# Mutating a nanobody against a restriction endonuclease domain

The target is a restriction endonuclease domain-containing protein from unclassified Gemmatimonadota.

Target sequence: MAGMRWARLQEDVDCKLRRGAWYRVTHVAGLEAIVDVNRRPLAVPSYVIEIVSTPPHTWTVVPQRHGGARLAAELGPRYGVCPSCRHRARLEERARAMTCTRCKGRFDIAWDEDYLGDG

Starting nanobody, numbered sequentially rather than by an antibody scheme: DVQLVESGGGLVQAGGSLRLSCAASGFTVNDYRVYWGRQAPGKGREWVSGISSGDGYTAYASSVKGRFTISRDNAKNTLYLQMNNLKPEDTALYYCAKEDDDTDFDDYWGQGTQVTVSS

Predicted starting complex, target first:
């Protein structure tokens, strides 16, 4: 079986990838990986992404530190990113799972992951 | 193709009101985060107000909170901005926008409608 892989930013850097979003990996070569963004290849340094071989199935909880006034006002101090369609959504506090309003998938929320945490 | 067409701008005296409309095509307004922004002469773009997909959570820039109200009409696929108690500093080109689906690429926006508030 061909190994499908997915990548998500693991460094808080400014680039074209959405923080918390998972993208299909099409190629990995040493210090660089190619990910599929809007059906176009994007080369990214391997050190800025984490790669998994199991399909992502939880909302990433993203801390709001570097977003503009819009994201902070609309999404709050932290927000969810859908593992299937990369939609950004307000988190329902105390919820174990949420249904994505865009793709209609229901996924658990990774509250304990501390994604891109800085303490 | 995504299209956003703004209307309802004009010249108004301070203290007055205007209602802006944004007719959307190529996507369903209720399924996406959509927002109003503005650009005053010689200044960068400023986010004004947004409304979330599905649940309709609204948020406002501090400079307009209490005076402006964002809403949508899903049957007409149209976004609105009711602007009350207008001030000269509200003078700007007002545009509506749709958040990009997958990445931190530029959002889609219309050509805008001019609002001019005389003192």

Every structure and outcome here is a computed prediction, with nothing measured in a laboratory.

## 1. Tyr57Met

Tyr57, in the binder's CDR2 loop, rests against target Arg90. If it were changed to methionine, binding would probably be compromised. The mutant cannot be placed reliably on the target, so we can only infer that a flexible chain replaces the flat ring poorly. The starting design remains the parent, meaning the best design so far.

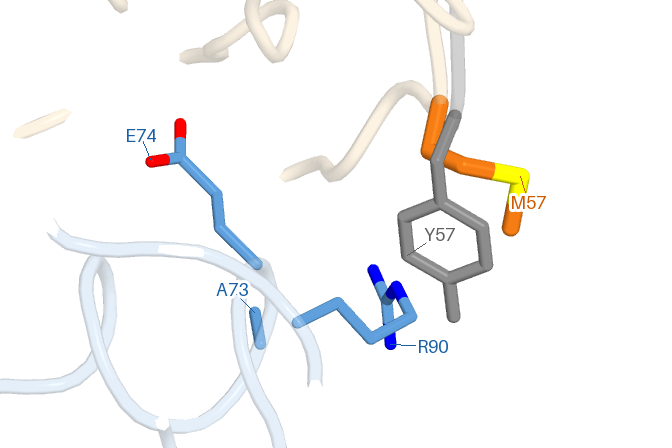
Tyr57Met, with the old side chain in gray, the new one in orange, and target Ala73, Glu74 and Arg90 in blue. Each close-up shows one of several predicted models, with close polar atoms joined by dashes; only those that persist from model to model count as bonds in the text.

## 2. Glu99Asp

Glu99, in the binder's CDR3, forms salt bridges with target Arg70 and Arg88. For Glu99Asp, the computed call is weakened binding relative to the parent. No dependable complex emerges. Since aspartate keeps the charge but is one carbon shorter, reach may matter here.

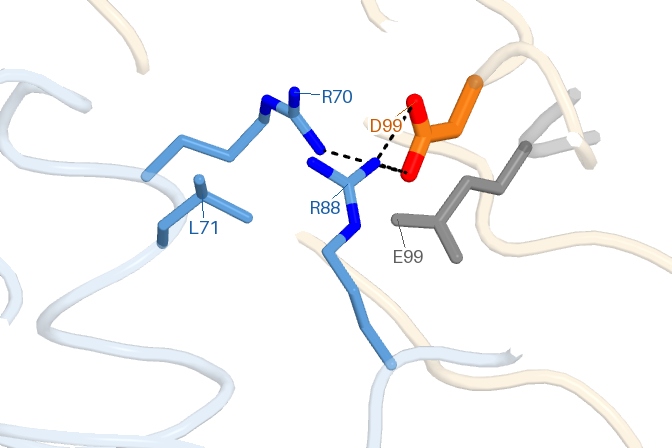
Glu99Asp beside target Arg70, Leu71 and Arg88.

## 3. Asp102Glu

Binder Asp102, in CDR3, pairs with target Arg86, touches target Asn38 and makes a backbone hydrogen bond to target Tyr23. Swapped into the parent, glutamate is predicted to boost binding. It keeps these contacts and adds a hydrogen bond to the Asn38 backbone, perhaps because extra length helps in this version of the loop. Glu102 is carried forward.

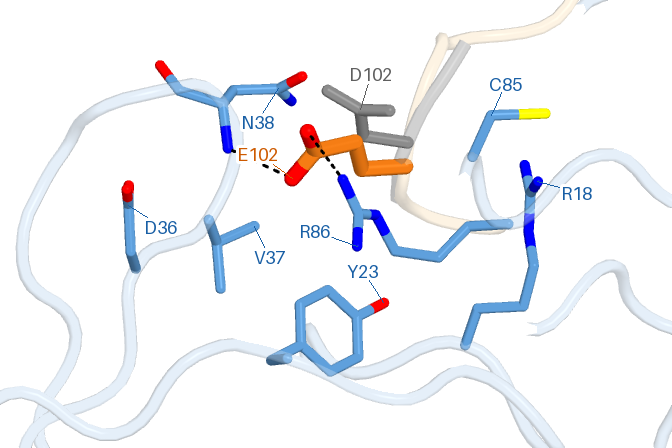
Asp102Glu among target residues including Tyr23, Asn38 and Arg86.

## 4. Gly50Lys

Binder Gly50, in CDR2, only grazes Glu74 on a target helix. The predicted verdict on Gly50Lys is greatly reduced binding, with no trustworthy placement. Lysine could in principle pair with Glu74, but it may be too long for the space or be repelled by target Arg70.

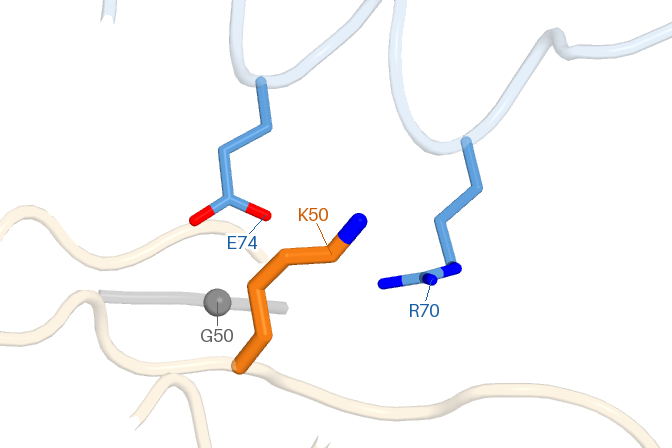
Gly50Lys near target Arg70 and Glu74.

## 5. Thr103Leu + Asp104Ser + Phe105Trp

In the binder's CDR3, Thr103 contacts target Lys16 and Arg18, Asp104 forms salt bridges with target Arg18 and Arg88, and Phe105 lies against target Asp14 and Cys15. With all three mutations installed, the nanobody is expected to be an inferior binder.

Leu103 and Trp105 touch more of the target, while Ser104 trades the salt bridges for hydrogen bonds to the target backbone. Binder Asp100 and Glu102 also lose their hydrogen bonds to target Asn38. Lost charge pairing may outweigh added packing, though no single mutation can be blamed.

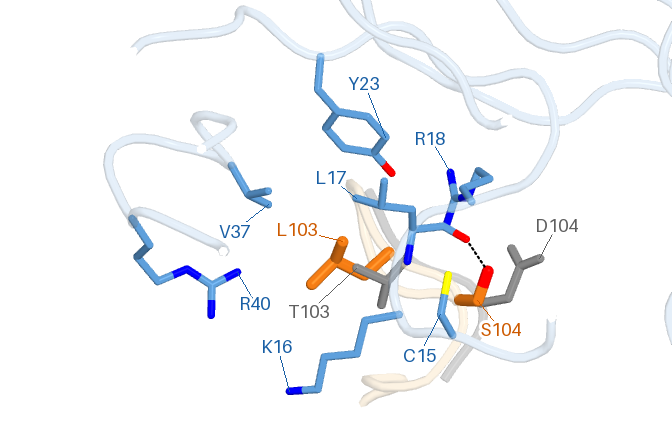
Thr103Leu + Asp104Ser with target residues including Lys16, Leu17, Arg18, Tyr23 and Val37.

## 6. Tyr35Arg

Binder Tyr35, in CDR1, leans on target Arg70. The Tyr35Arg mutant is predicted to bind better. Arginine keeps that contact and forms a salt bridge with target Glu74, which plausibly offsets its closeness to the like charges of target Arg70 and Arg88. Other pairings shift too: binder Glu99 loses its bridge to Arg70, and binder Asp104 gains one to target Arg19. This mutant becomes the parent.

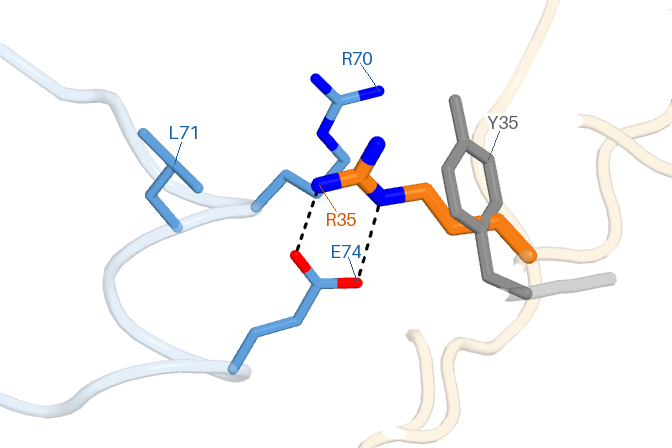
Tyr35Arg beside target Arg70, Leu71 and Glu74.

## 7. Gly50Thr

Binder Gly50 still makes only glancing contact with target Glu74. If Gly50Thr were made, binding would be expected to improve. Threonine sits against Glu74 and hydrogen bonds to it, while binder Trp47 gives up its contact there. A short polar side chain seems to suit a space that glycine leaves empty and lysine may overfill. Thr50 is kept.

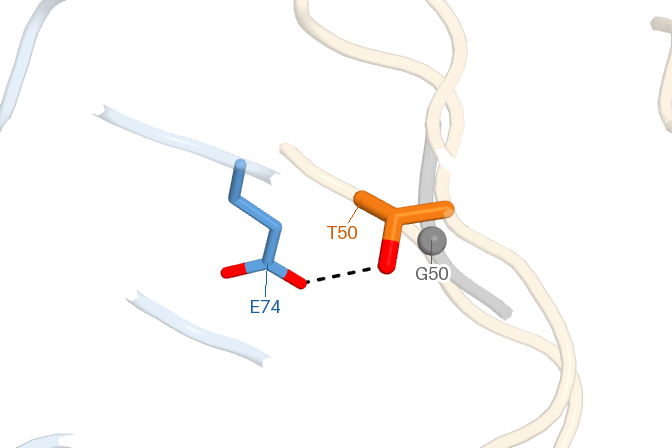
Gly50Thr next to target Glu74.

## 8. Tyr57Phe

In this parent, binder Tyr57 both touches target Arg90 and hydrogen bonds to it. For Tyr57Phe, the computed call is essentially unchanged binding. The ring stays against Arg90 without the hydrogen bond, suggesting that the hydroxyl adds little. The parent keeps tyrosine.

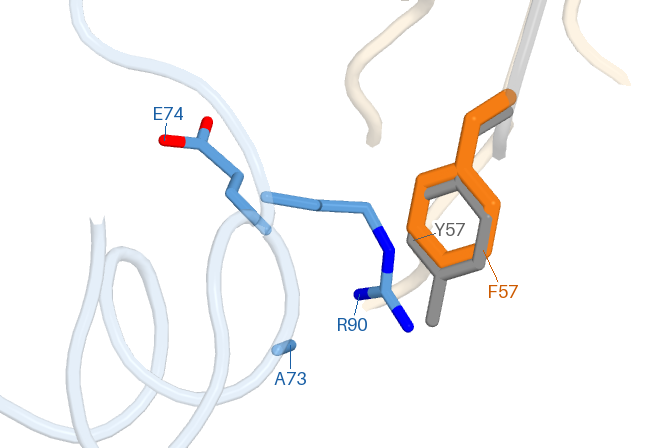
Tyr57Phe with target Ala73, Glu74 and Arg90.

## 9. Ser53Thr

Binder Ser53, in CDR2, hydrogen bonds to target His87 and Thr101. Swapped into the parent, threonine leaves predicted binding about the same. It keeps the bond to Thr101 but not to His87, so the latter may be dispensable. The mutation is not adopted.

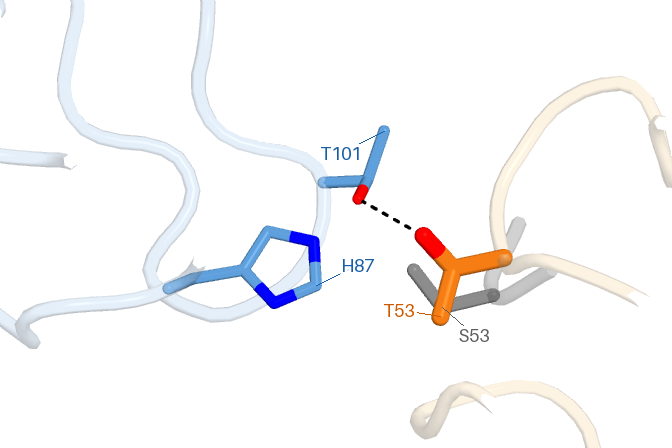
Ser53Thr beside target His87 and Thr101.

## 10. Tyr57Lys

Binder Tyr57 meets target Arg90 through its ring and a hydrogen bond. The modelled verdict on Tyr57Lys is reduced binding. Lysine hardly contacts Arg90, probably because it offers no flat face and brings a like charge.

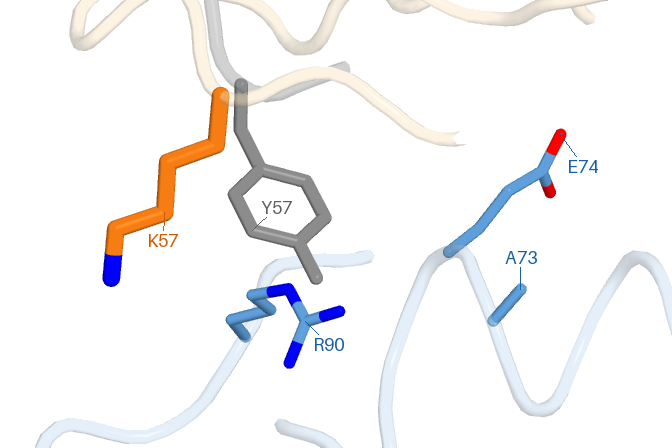
Tyr57Lys with target Ala73, Glu74 and Arg90.

## 11. Arg35Tyr

Binder Arg35 touches target Arg70 and pairs with target Glu74. With tyrosine reinstalled, the nanobody is predicted to be an inferior binder. The Arg70 contact survives, but the salt bridge goes, as does the hydrogen bond from binder Thr50 to Glu74. Binder Arg33 pairs with Glu74 instead, apparently without making up the loss.

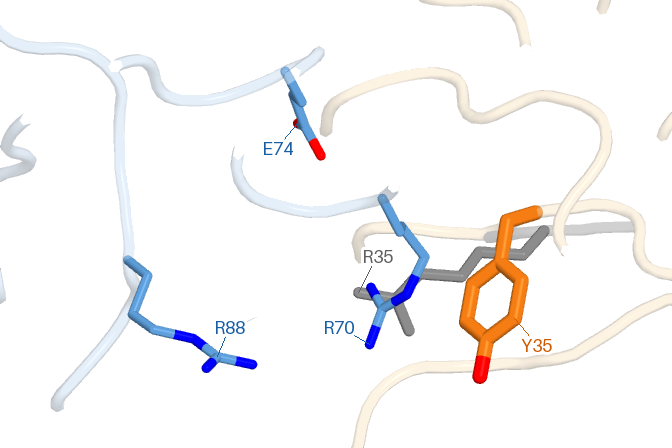
Arg35Tyr near target Arg70, Glu74 and Arg88.

## 12. Arg35Tyr + Thr50Gly + Phe105Gly

Binder Arg35 and Thr50 engage target Glu74, and binder Phe105 now rests on target Lys16. The triple mutant is predicted to bind worse. Positions 35 and 50 lose their polar bonds to Glu74, and Gly105 has no lasting target contact. Undoing two earlier gains could explain the result, which leaves the effect of Phe105Gly unknown.

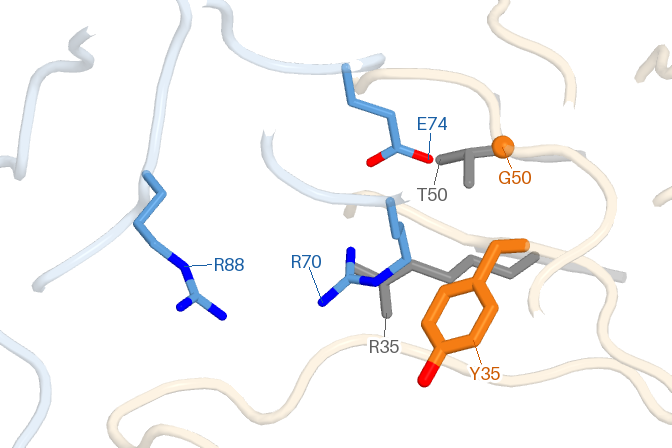
Arg35Tyr + Thr50Gly near target Arg70, Glu74 and Arg88.

## 13. Ser53Asn + Asp100Pro + Asp101Gly

Binder Ser53 bonds to target His87 and Thr101. In CDR3, Asp100 hydrogen bonds to target Arg18 and Asn38, and Asp101 to target Arg18 and Arg102, mostly through backbone. If these three mutations were made, predicted binding would be severely compromised.

The mutant has no reliable docked arrangement. Proline restricts a backbone and glycine loosens it, so CDR3 may be distorted, but the three effects cannot be separated.

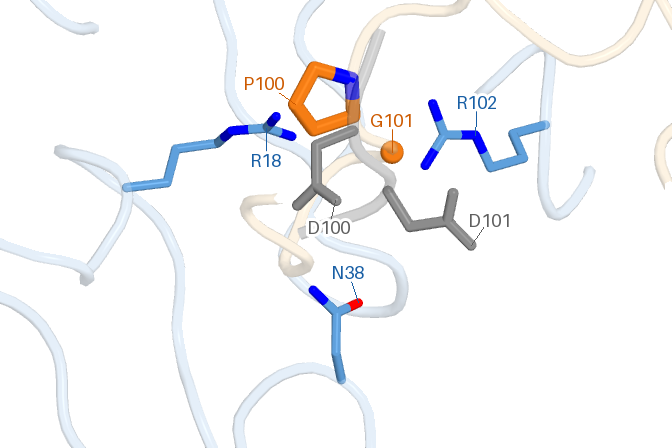
Asp100Pro + Asp101Gly, laid onto the earlier design's pose, with target Arg18, Asn38 and Arg102.

## 14. Asp101Phe

Binder Asp101 makes backbone hydrogen bonds to target Arg18 and Arg102. For Asp101Phe, the computed call is binding on a par with the parent. Phenylalanine keeps the Arg102 bond and lies against that residue, while the Arg18 bond and binder Tyr32's contact with Arg102 disappear. Gains and losses may cancel, and the charge seems unnecessary. The parent keeps Asp101.

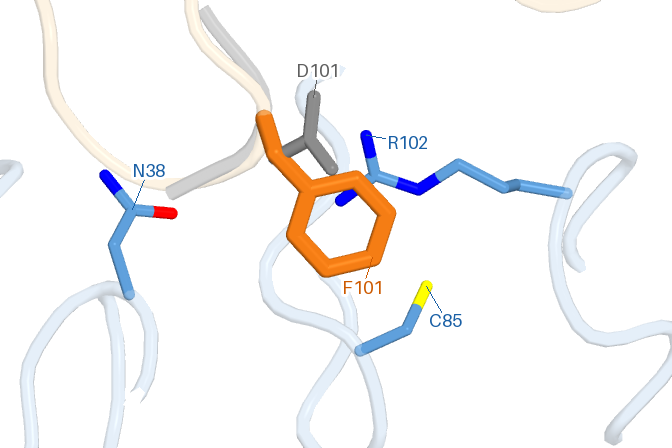
Asp101Phe with target Asn38, Cys85 and Arg102.

## 15. Ala59Tyr

Binder Ala59, in CDR2, sits against the target helix at Ala73 and Glu74. Swapped into the parent, tyrosine is predicted to impair binding. It touches the same residues, but binder Ser53 and Tyr57 lose hydrogen bonds to target His87 and Arg90, respectively. Since those bonds seemed dispensable earlier, their loss may be a symptom of the bulky ring displacing CDR2.

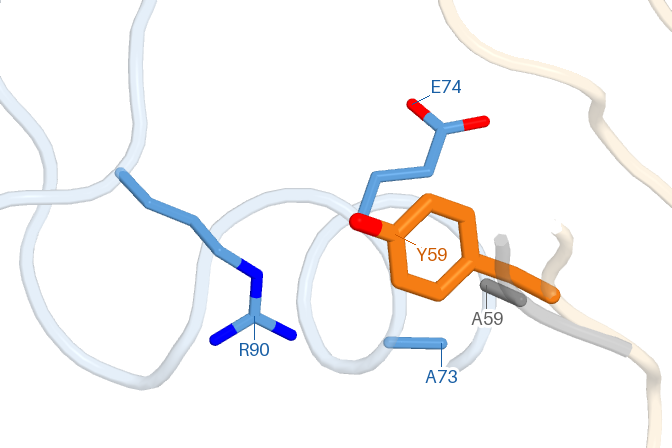
Ala59Tyr beside target Ala73, Glu74 and Arg90.

## 16. Val34Thr + Glu102Asp + Phe105Gly

Binder Val34, in CDR1, has no persistent target contact. In CDR3, Glu102 engages target Tyr23, Asn38 and Arg86, and Phe105 touches target Lys16. The predicted verdict on this combination is improved binding, and it becomes the parent.

Neither Thr34 nor Gly105 holds on to the target, and Asp102 keeps the glutamate's contacts, even the Asn38 backbone bond, so the longer acid appears unnecessary in this setting. The contacts do not explain the gain, and no one mutation can be credited.

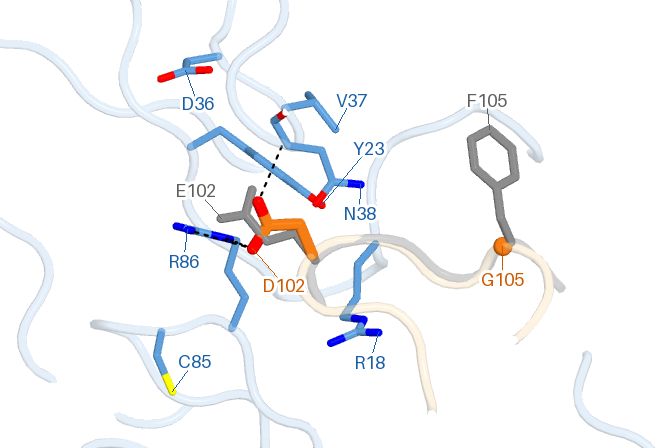
Glu102Asp + Phe105Gly with target residues including Arg18, Tyr23, Asn38 and Arg86.

## 17. Tyr57Asp

Binder Tyr57 still lies against target Arg90. With aspartate installed, the nanobody is expected to be an inferior binder. Despite its complementary charge, Asp57 makes no stable target contact. Taken with methionine, lysine and phenylalanine, this suggests that Arg90 favors an aromatic ring, as in a cation–π interaction.

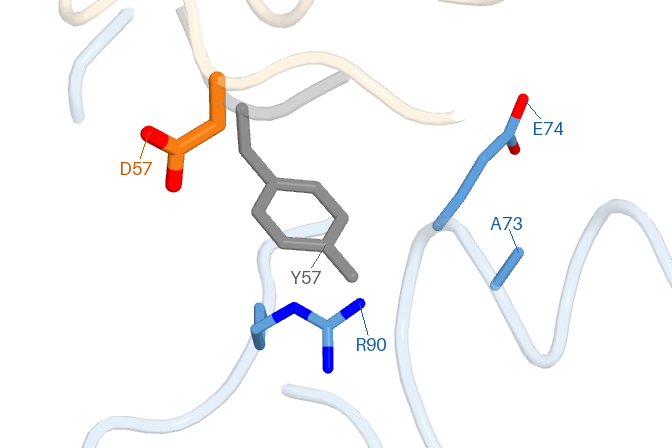
Tyr57Asp with target Ala73, Glu74 and Arg90.

## 18. Arg35Tyr

In the current parent, binder Arg35 again touches target Arg70 and pairs with target Glu74. The Arg35Tyr mutant is predicted to bind far worse. The salt bridge is lost, and binder Thr50 lets go of Glu74. Binder Arg33 and Ser52 bond to Glu74 instead but seem poor substitutes, suggesting that Arg35 and Thr50 work together.

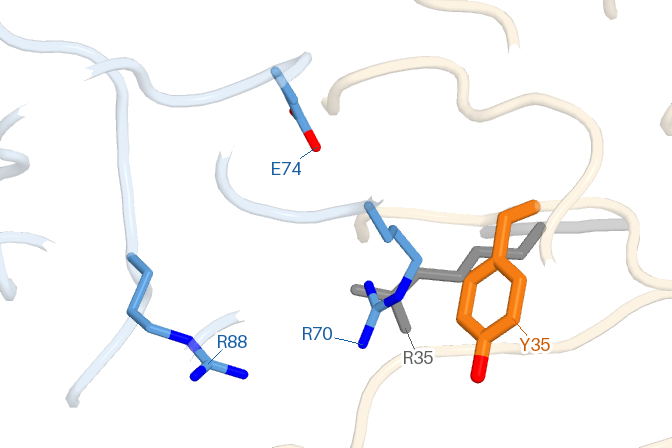
Arg35Tyr beside target Arg70, Glu74 and Arg88.

## What this target wants from a binder

The best design is mutant 16, which differs from the start by Val34Thr + Tyr35Arg + Gly50Thr + Phe105Gly. It is predicted to bind far better than the starting nanobody, and its interface is modelled with confidence.

Final sequence: DVQLVESGGGLVQAGGSLRLSCAASGFTVNDYRTRWGRQAPGKGREWVSTISSGDGYTAYASSVKGRFTISRDNAKNTLYLQMNNLKPEDTALYYCAKEDDDTDGDDYWGQGTQVTVSS

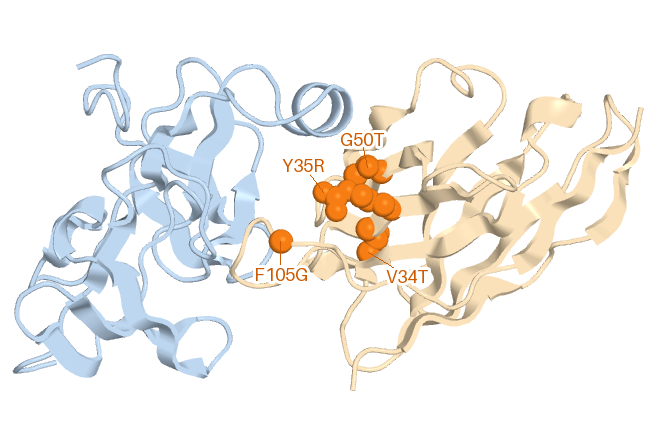
The whole final complex, with the target in pale blue, the binder in pale orange, and side chains that differ from the start as orange spheres.

The site is rich in arginine, yet the predictions favor a binder that also engages its acidic Glu74. Arginine at binder position 35 supplies a salt bridge, and a small polar threonine at 50 adds a hydrogen bond. Nearby, they favor an aromatic ring at 57 against target Arg90 and a small residue at 59 against the helix.

In CDR3, the predictions favor acids facing the target's arginines: glutamate at 99 for Arg88, either acid at 102 for Arg86 depending on the surrounding sequence, and probably aspartate at 104 for Arg18 and Arg88. Threonine at binder position 53 and phenylalanine at 101 are tolerated, and the best design needs no ring at 105.

The changes to avoid, by these predictions, are tyrosine at 35, lysine at 50, a non-aromatic residue at 57, a bulky ring at 59 and a shorter acid at 99. Proline at 100 with glycine at 101 also looks risky, though that evidence comes only from a combined mutant.